# A Minibinder for Nocardioides Carbonic Anhydrase

The starting design is a 68-residue minibinder that lays two helices against a mostly helical patch of carbonic anhydrase from *Nocardioides*. All structures and binding effects here are computed predictions, not measurements.

Target sequence: MTGPTFGAALTCIDGRITGLVVEHLRTTWGVDHVDVVTTPGPETSSGLAAPHLWEALQVSVERHGTHDVAVVGHTDCAANPAADDDRRSQIRDAVAVARTRLPGTTVTGWLAHTHEQRLEEVA

Starting design: SLETYLINQYENVVIYNQELRESIRRLEASGSAEGRERARELARVLRRGERYRRSLEREIEEYRAAVQ

This is the structural model for those sequences.
Amino acid sequence: MTGPTFGAALTCIDGRITGLVVEHLRTTWGVDHVDVVTTPGPETSSGLAAPHLWEALQVSVERHGTHDVAVVGHTDCAANPAADDDRRSQIRDAVAVARTRLPGTTVTGWLAHTHEQRLEEVA
Amino acid sequence: SLETYLINQYENVVIYNQELRESIRRLEASGSAEGRERARELARVLRRGERYRRSLEREIEEYRAAVQ
């Protein structure tokens, strides 16, 4: 009846969290795979202004039937030296942007705790 | 070069900020409470994007002054 299922993540380039992010979201959403689009500090203005992010995410939606999308920042991020509470606020704002750019999807926001190796849902 | 990198980032954020303005206008025009709330969220994002744009402008000016 159906092929493999997918979700998508917009996450930082930092390799310390990528595997954790994919596994956590795959399990949380109950999908077979998580498509990954990266930008340094996706919760920042510089990260979100990077070209082609939304085009890549839209390919996941259109080609893979992705319904769930995550925006994932992380602690100890070189691209974003903000305090963690400010980082949480920036992630919430980035989710608002993603919801506008990807109508028809469910967008959530997450903070990956790099040293503790766990995800915290923040939006 | 550093200057080329900064100019590219500046151009990217100009486009990003303009897209935010357009989205805000559409959401406000919807006339709904949900649209107005979403517009307020994006207005916060736009203010952050404008601060970043101004910081890039300053960096470009500083670079150019330093190489004179």

On binder helix 1, Asn12 and Tyr16 cover target Ala49, and Glu19 pairs with target Arg101. On helix 2, Leu42 and Val45 meet target Val97, Arg44 and Arg48 form salt bridges with target Asp93, and Tyr52 lies against target Ser45 and Ser46. Every replacement is made in the binder, on the running best, and only improvements carry forward.

## Around target Ala96, Val97 and Thr100

R38Q/E41G replaces an arginine hydrogen-bonded to target Thr100 and a glutamate resting on target Ala96. This variant is predicted to bind less tightly than the starting design. Binder Gln38 finds no stable partner and Gly41 only grazes target Asp93, although helix 1 gains contacts. The lost hydrogen bond or glycine's weak helix propensity could be responsible.

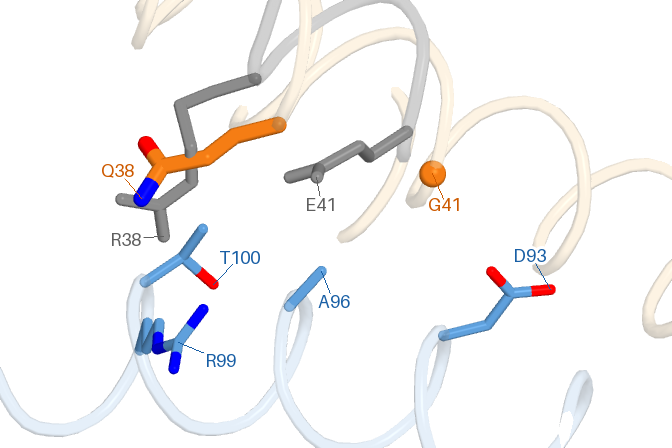
R38Q/E41G near target Asp93, Ala96, Arg99 and Thr100, with old side chains gray, new ones orange and target residues blue. Dashes in these pictures mark polar contacts in a single prediction; the text goes by what most predictions agree on, which may be fewer bonds.

L20W enlarges a leucine that just brushes target Val97. Under this replacement, predicted affinity moves sharply downward. No reliable bound arrangement emerges, perhaps because the indole ring has too little room.

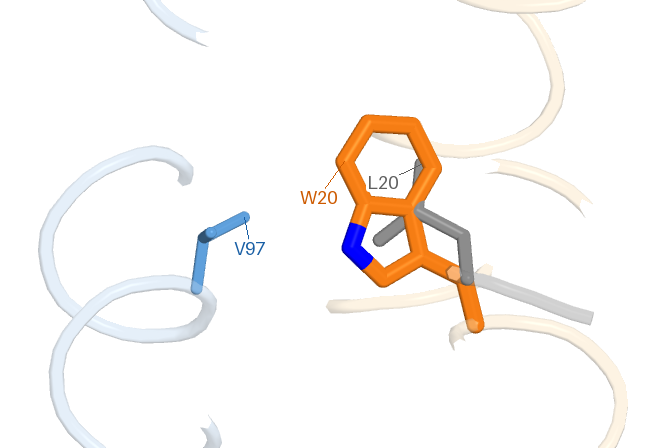
L20W beside target Val97.

N12I/R38D changes the residues touching target Ala49 and Thr100, respectively. The design is predicted to perform far worse than the running best. Binder Ile12 touches target Ala49 and Pro51, while binder Asp38 makes no lasting contact. Shortening position 38 and reversing its charge may be costly, but neither replacement is isolated.

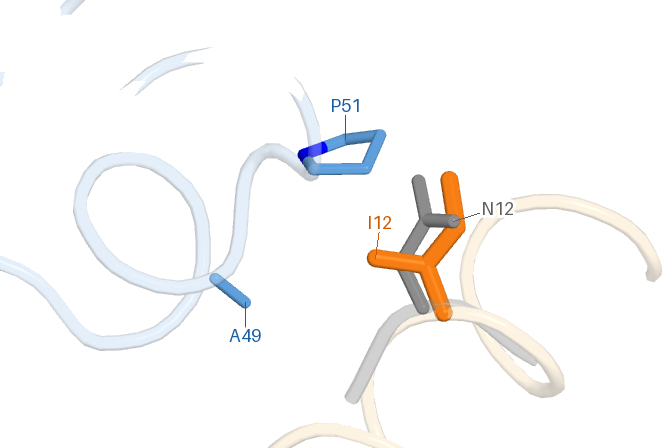
N12I beside target Ala49 and Pro51.

## The middle of helix 2

V45Y/G49I alters a valine seated against target Asp93 and Val97, and a glycine whose backbone hydrogen-bonds to target Ser45. Introducing the pair greatly decreases computed affinity. The binder cannot be placed with confidence, suggesting that added bulk holds the helix off the surface.

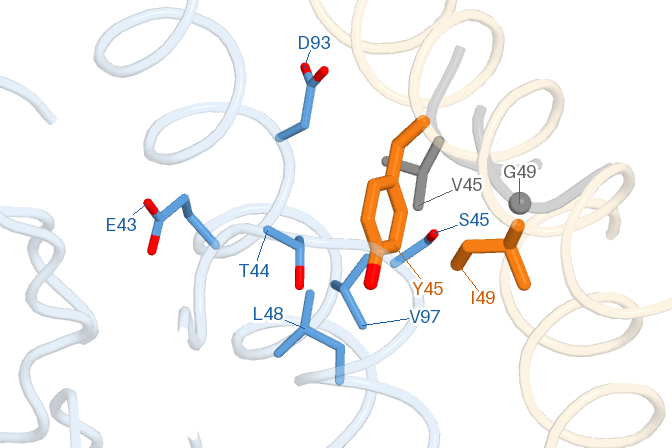
V45Y/G49I among target Ser45, Leu48, Asp93 and Val97.

V45F changes only that valine on target Asp93 and Val97. Taken alone, it is expected to make binding much weaker than in the running best. Placement is again uncertain. Even with binder Gly49 intact, an aromatic ring seems too large here.

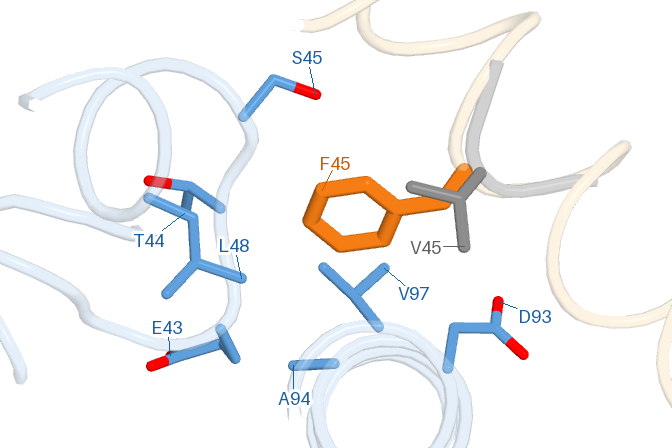
V45F among target Leu48, Asp93, Ala94 and Val97.

## Helix 1 and the neighbouring edge of helix 2

Y16L/E19F replaces the tyrosine on target Leu48 and Ala49 and the glutamate paired with target Arg101. Predicted affinity moves upward, and this design becomes the running best. Binder Leu16 keeps the tyrosine's partners, while Phe19 lies against target Thr100 and Arg101. Covering their methyl and methylene groups may be worth more than an exposed salt bridge, though either replacement could supply the gain. Elsewhere, binder Arg44 settles against target Asp93, binder Arg48 gains a backbone hydrogen bond to target Ser45, and binder Leu42 loses target Thr100.

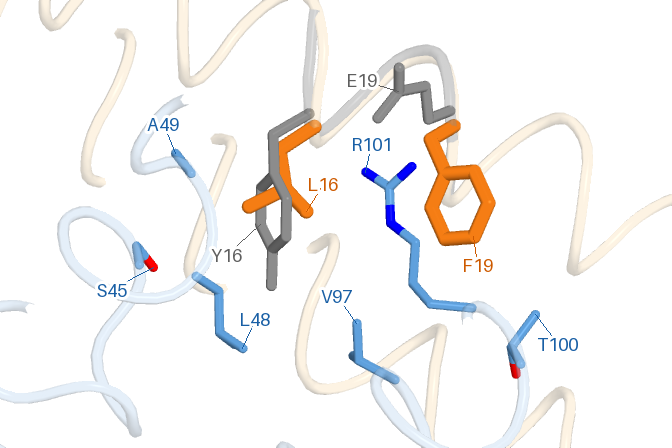
Y16L/E19F with target Leu48, Ala49, Thr100 and Arg101.

S23L/R26Q changes two residues that skim target Thr100. The design is expected to perform far worse than the running best. It has no dependable docked position, so contacts cannot explain the loss.

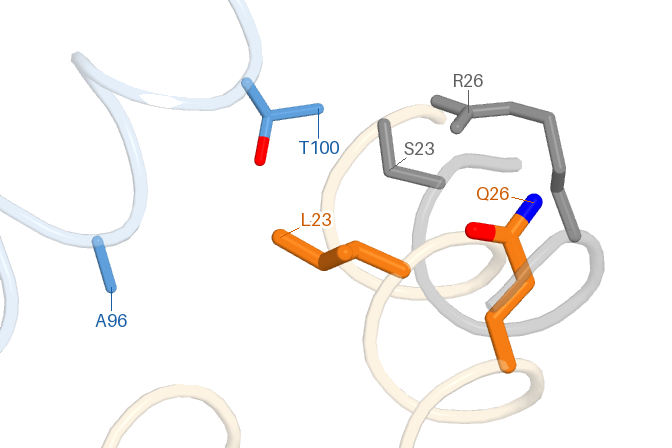
S23L/R26Q near target Ala96 and Thr100.

N12D/R38K alters the asparagine on target Ala49 and the arginine now leaning on target Arg99. Introducing both leaves predicted affinity about unchanged, so neither is kept. Binder Asp12 still meets target Ala49, while binder Lys38 has no persistent partner. Preserving size at 12 and charge at 38 may be enough.

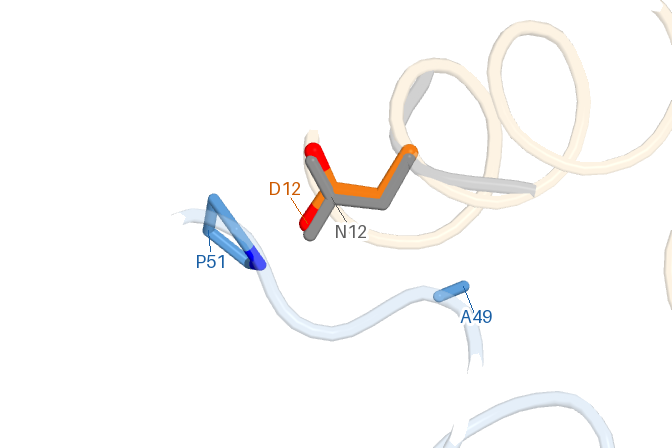
N12D beside target Ala49 and Pro51.

F19M/R38D replaces the ring on target Thr100 and Arg101 and the arginine on target Arg99. This variant is predicted to bind far less tightly than the running best. Binder Met19 retains only target Arg101 and binder Asp38 holds nothing steadily, although Asn12 reaches target Pro51. Reduced coverage could contribute, as could the charge reversal, which also featured in an earlier large loss.

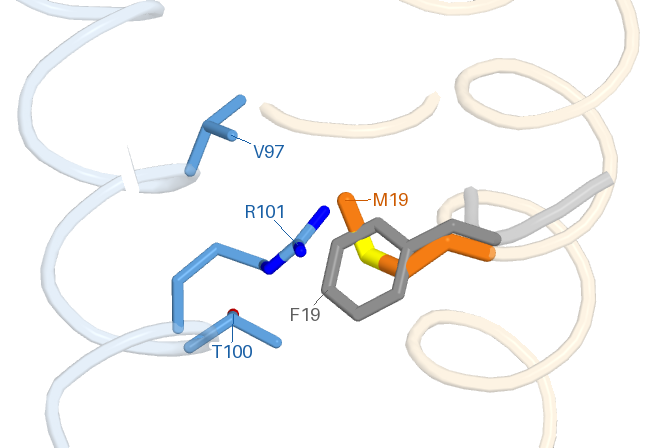
F19M near target Val97, Thr100 and Arg101.

N12M/S23L changes the asparagine on target Ala49 and the serine grazing target Thr100. Computed affinity drops steeply, and no trustworthy complex results. Both designs carrying S23L behave this way, suggesting that leucine crowds position 23, though it is never tested alone.

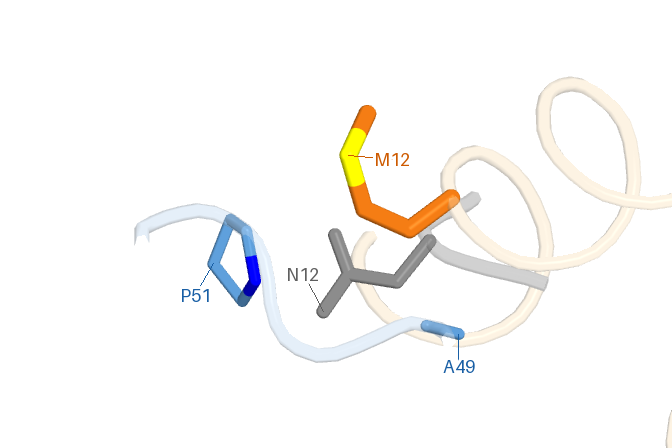
N12M beside target Ala49 and Pro51.

E41A trims the glutamate resting on target Ala96. The variant is predicted to perform better than the running best and takes its place. Binder Ala41 sits against target Asp93. Alanine probably helps by removing a negative charge near that aspartate while supporting the helix, which the earlier glycine would do poorly.

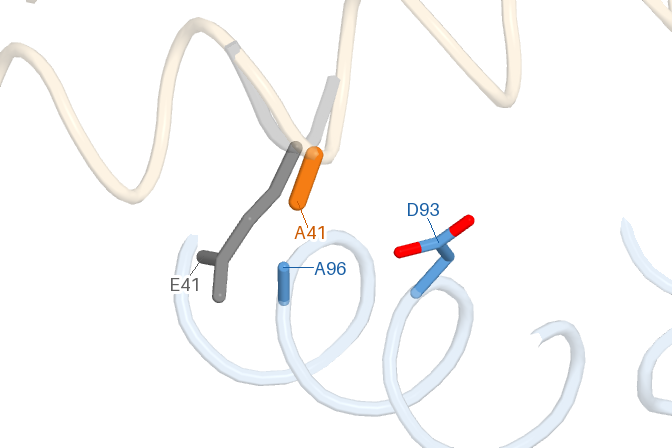
E41A with target Asp93 and Ala96.

## Around target Leu48 and Ala49

L16I/R38I replaces the leucine on target Leu48 and Ala49 and the arginine now against target Ala96 and Arg99. Introducing them decreases modelled affinity. Binder Ile16 keeps the same partners, but Ile38 merely brushes target Thr100. Lost reach at 38, or beta-branching within the helices, may account for this.

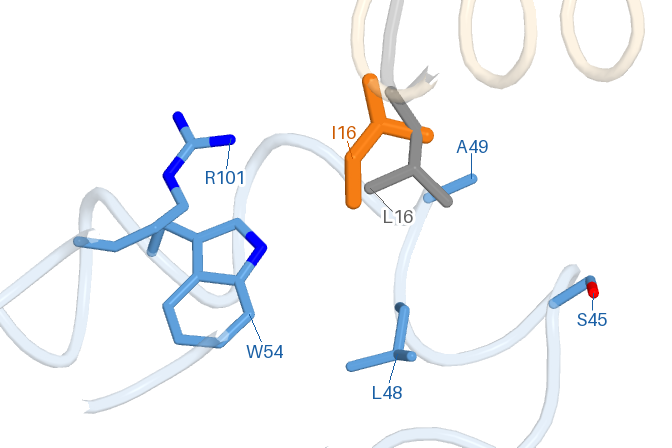
L16I among target Ser45, Leu48, Ala49 and Trp54.

N12Y/V13E changes an asparagine resting on target Ala49 and a valine that scarcely reaches it. This variant is expected to bind much less tightly than the running best. Binder Tyr12 shifts to target Pro51, binder Glu13 skims target Ser45, Ser46 and Ala49, and binder Arg48 loses its backbone hydrogen bond. A bulky ring or an unpaired carboxylate could be disturbing the fit.

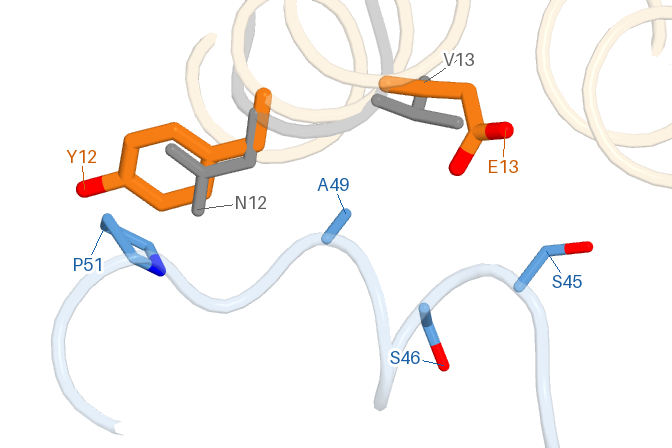
N12Y/V13E near target Ser45, Ser46, Ala49 and Pro51.

## Along the target helix from Asp93 to Arg101

R38F/R48Y replaces two arginines: one lies on target Ala96 and Arg99, and the other bonds with target Asp93 and Ser45. Predicted affinity moves far downward. Binder Phe38 preserves its predecessor's contacts, whereas Tyr48 loses the salt bridge and hydrogen bond and only grazes target Ser45. That suggests a cost at 48, although both positions lose positive charge.

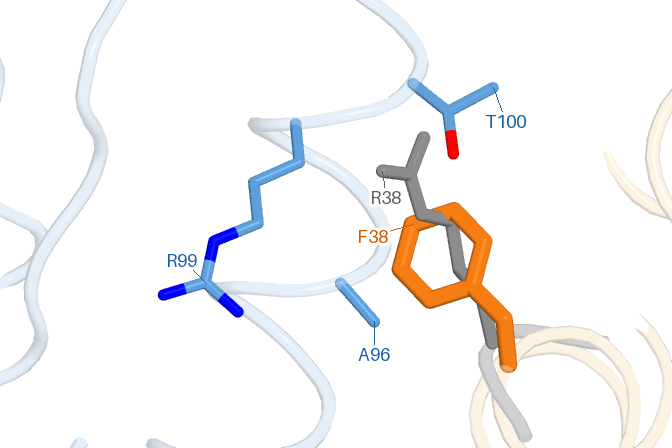
R38F with target Ala96, Arg99 and Thr100.

V45K puts lysine in place of the valine against target Asp93 and Val97. The design is expected to fare far worse than the running best. Its bound position is unresolved. Despite the nearby aspartate, lysine, like the aromatic rings, probably outgrows a space suited to valine.

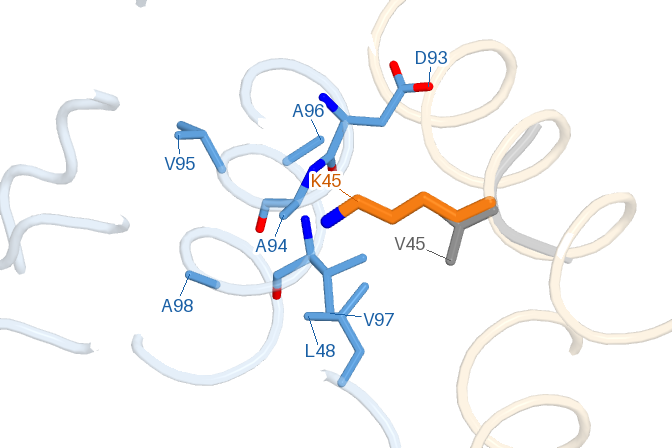
V45K laid onto the earlier design's pose, near target Leu48, Asp93 and Val97.

L16Y/F19E restores the starting residues where leucine meets target Leu48 and Ala49 and phenylalanine meets target Thr100 and Arg101. Introducing them decreases predicted affinity. Binder Tyr16 keeps the leucine's partners and Glu19 regains its salt bridge, while binder Val13 takes over from Asn12 on target Ala49. The nonpolar pair again appears to suit this surface better.

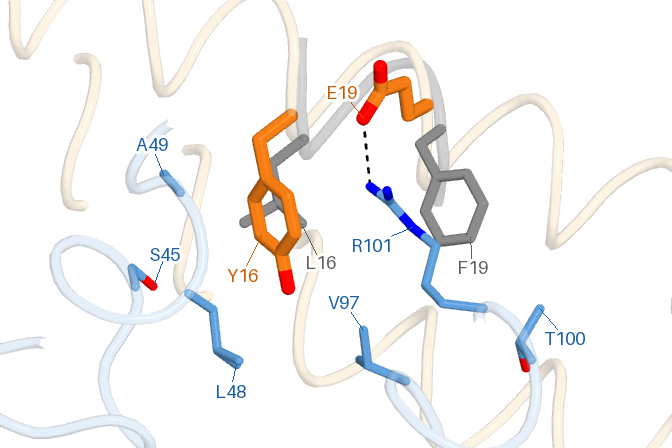
L16Y/F19E with target Leu48, Ala49, Thr100 and Arg101.

L20A/R48E shortens the leucine brushing target Val97 and reverses the charge of the arginine bonded to target Asp93 and Ser45. This variant is predicted to bind far more weakly than the running best. No convincing placement emerges. Repulsion from target Asp93 is plausible, as is lost hydrophobic support at binder position 20.

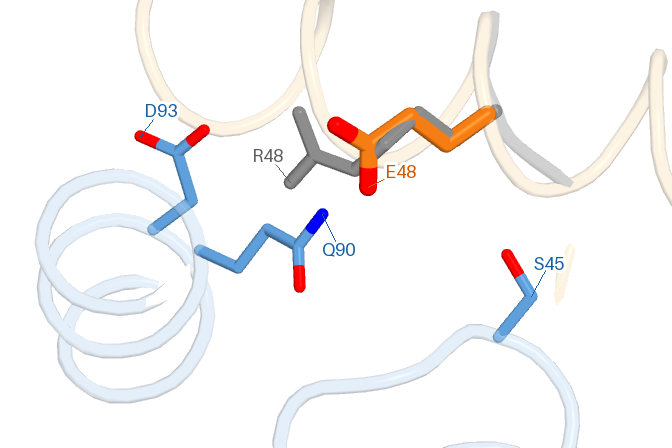
R48E laid onto the earlier design's pose, near target Ser45, Gln90 and Asp93.

## The whole interface

The best design overall carries Y16L/E19F/E41A. It is predicted to bind far better than the start, with a confidently modelled interface.

Final design: SLETYLINQYENVVILNQFLRESIRRLEASGSAEGRERARALARVLRRGERYRRSLEREIEEYRAAVQ

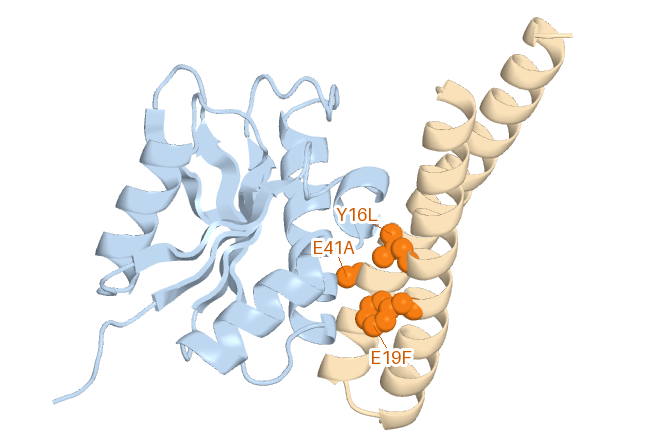
The final complex, with the target pale blue, the binder pale orange and the Y16L/E19F/E41A side chains as orange spheres.

The predictions favor a close-fitting binder helix 2: compact Val45 against target Asp93 and Val97, Leu42 across target Ala96, Val97 and Thr100, and Gly49 and Tyr52 by target Ser45. Around target Asp93, they favor the binder's positive Arg44 and Arg48 with small, neutral Ala41. On helix 1, they favor nonpolar Leu16 and Phe19 together, covering target Leu48, Ala49, Thr100 and Arg101. A small polar residue at binder position 12 and a long positive one at 38 appear suitable.

The clearest things to avoid in the binder are bulky or long charged side chains at 45 and tryptophan at 20. On evidence from paired replacements only, the predictions also disfavor leucine at 23, aspartate at 38 and giving up the arginine at 48.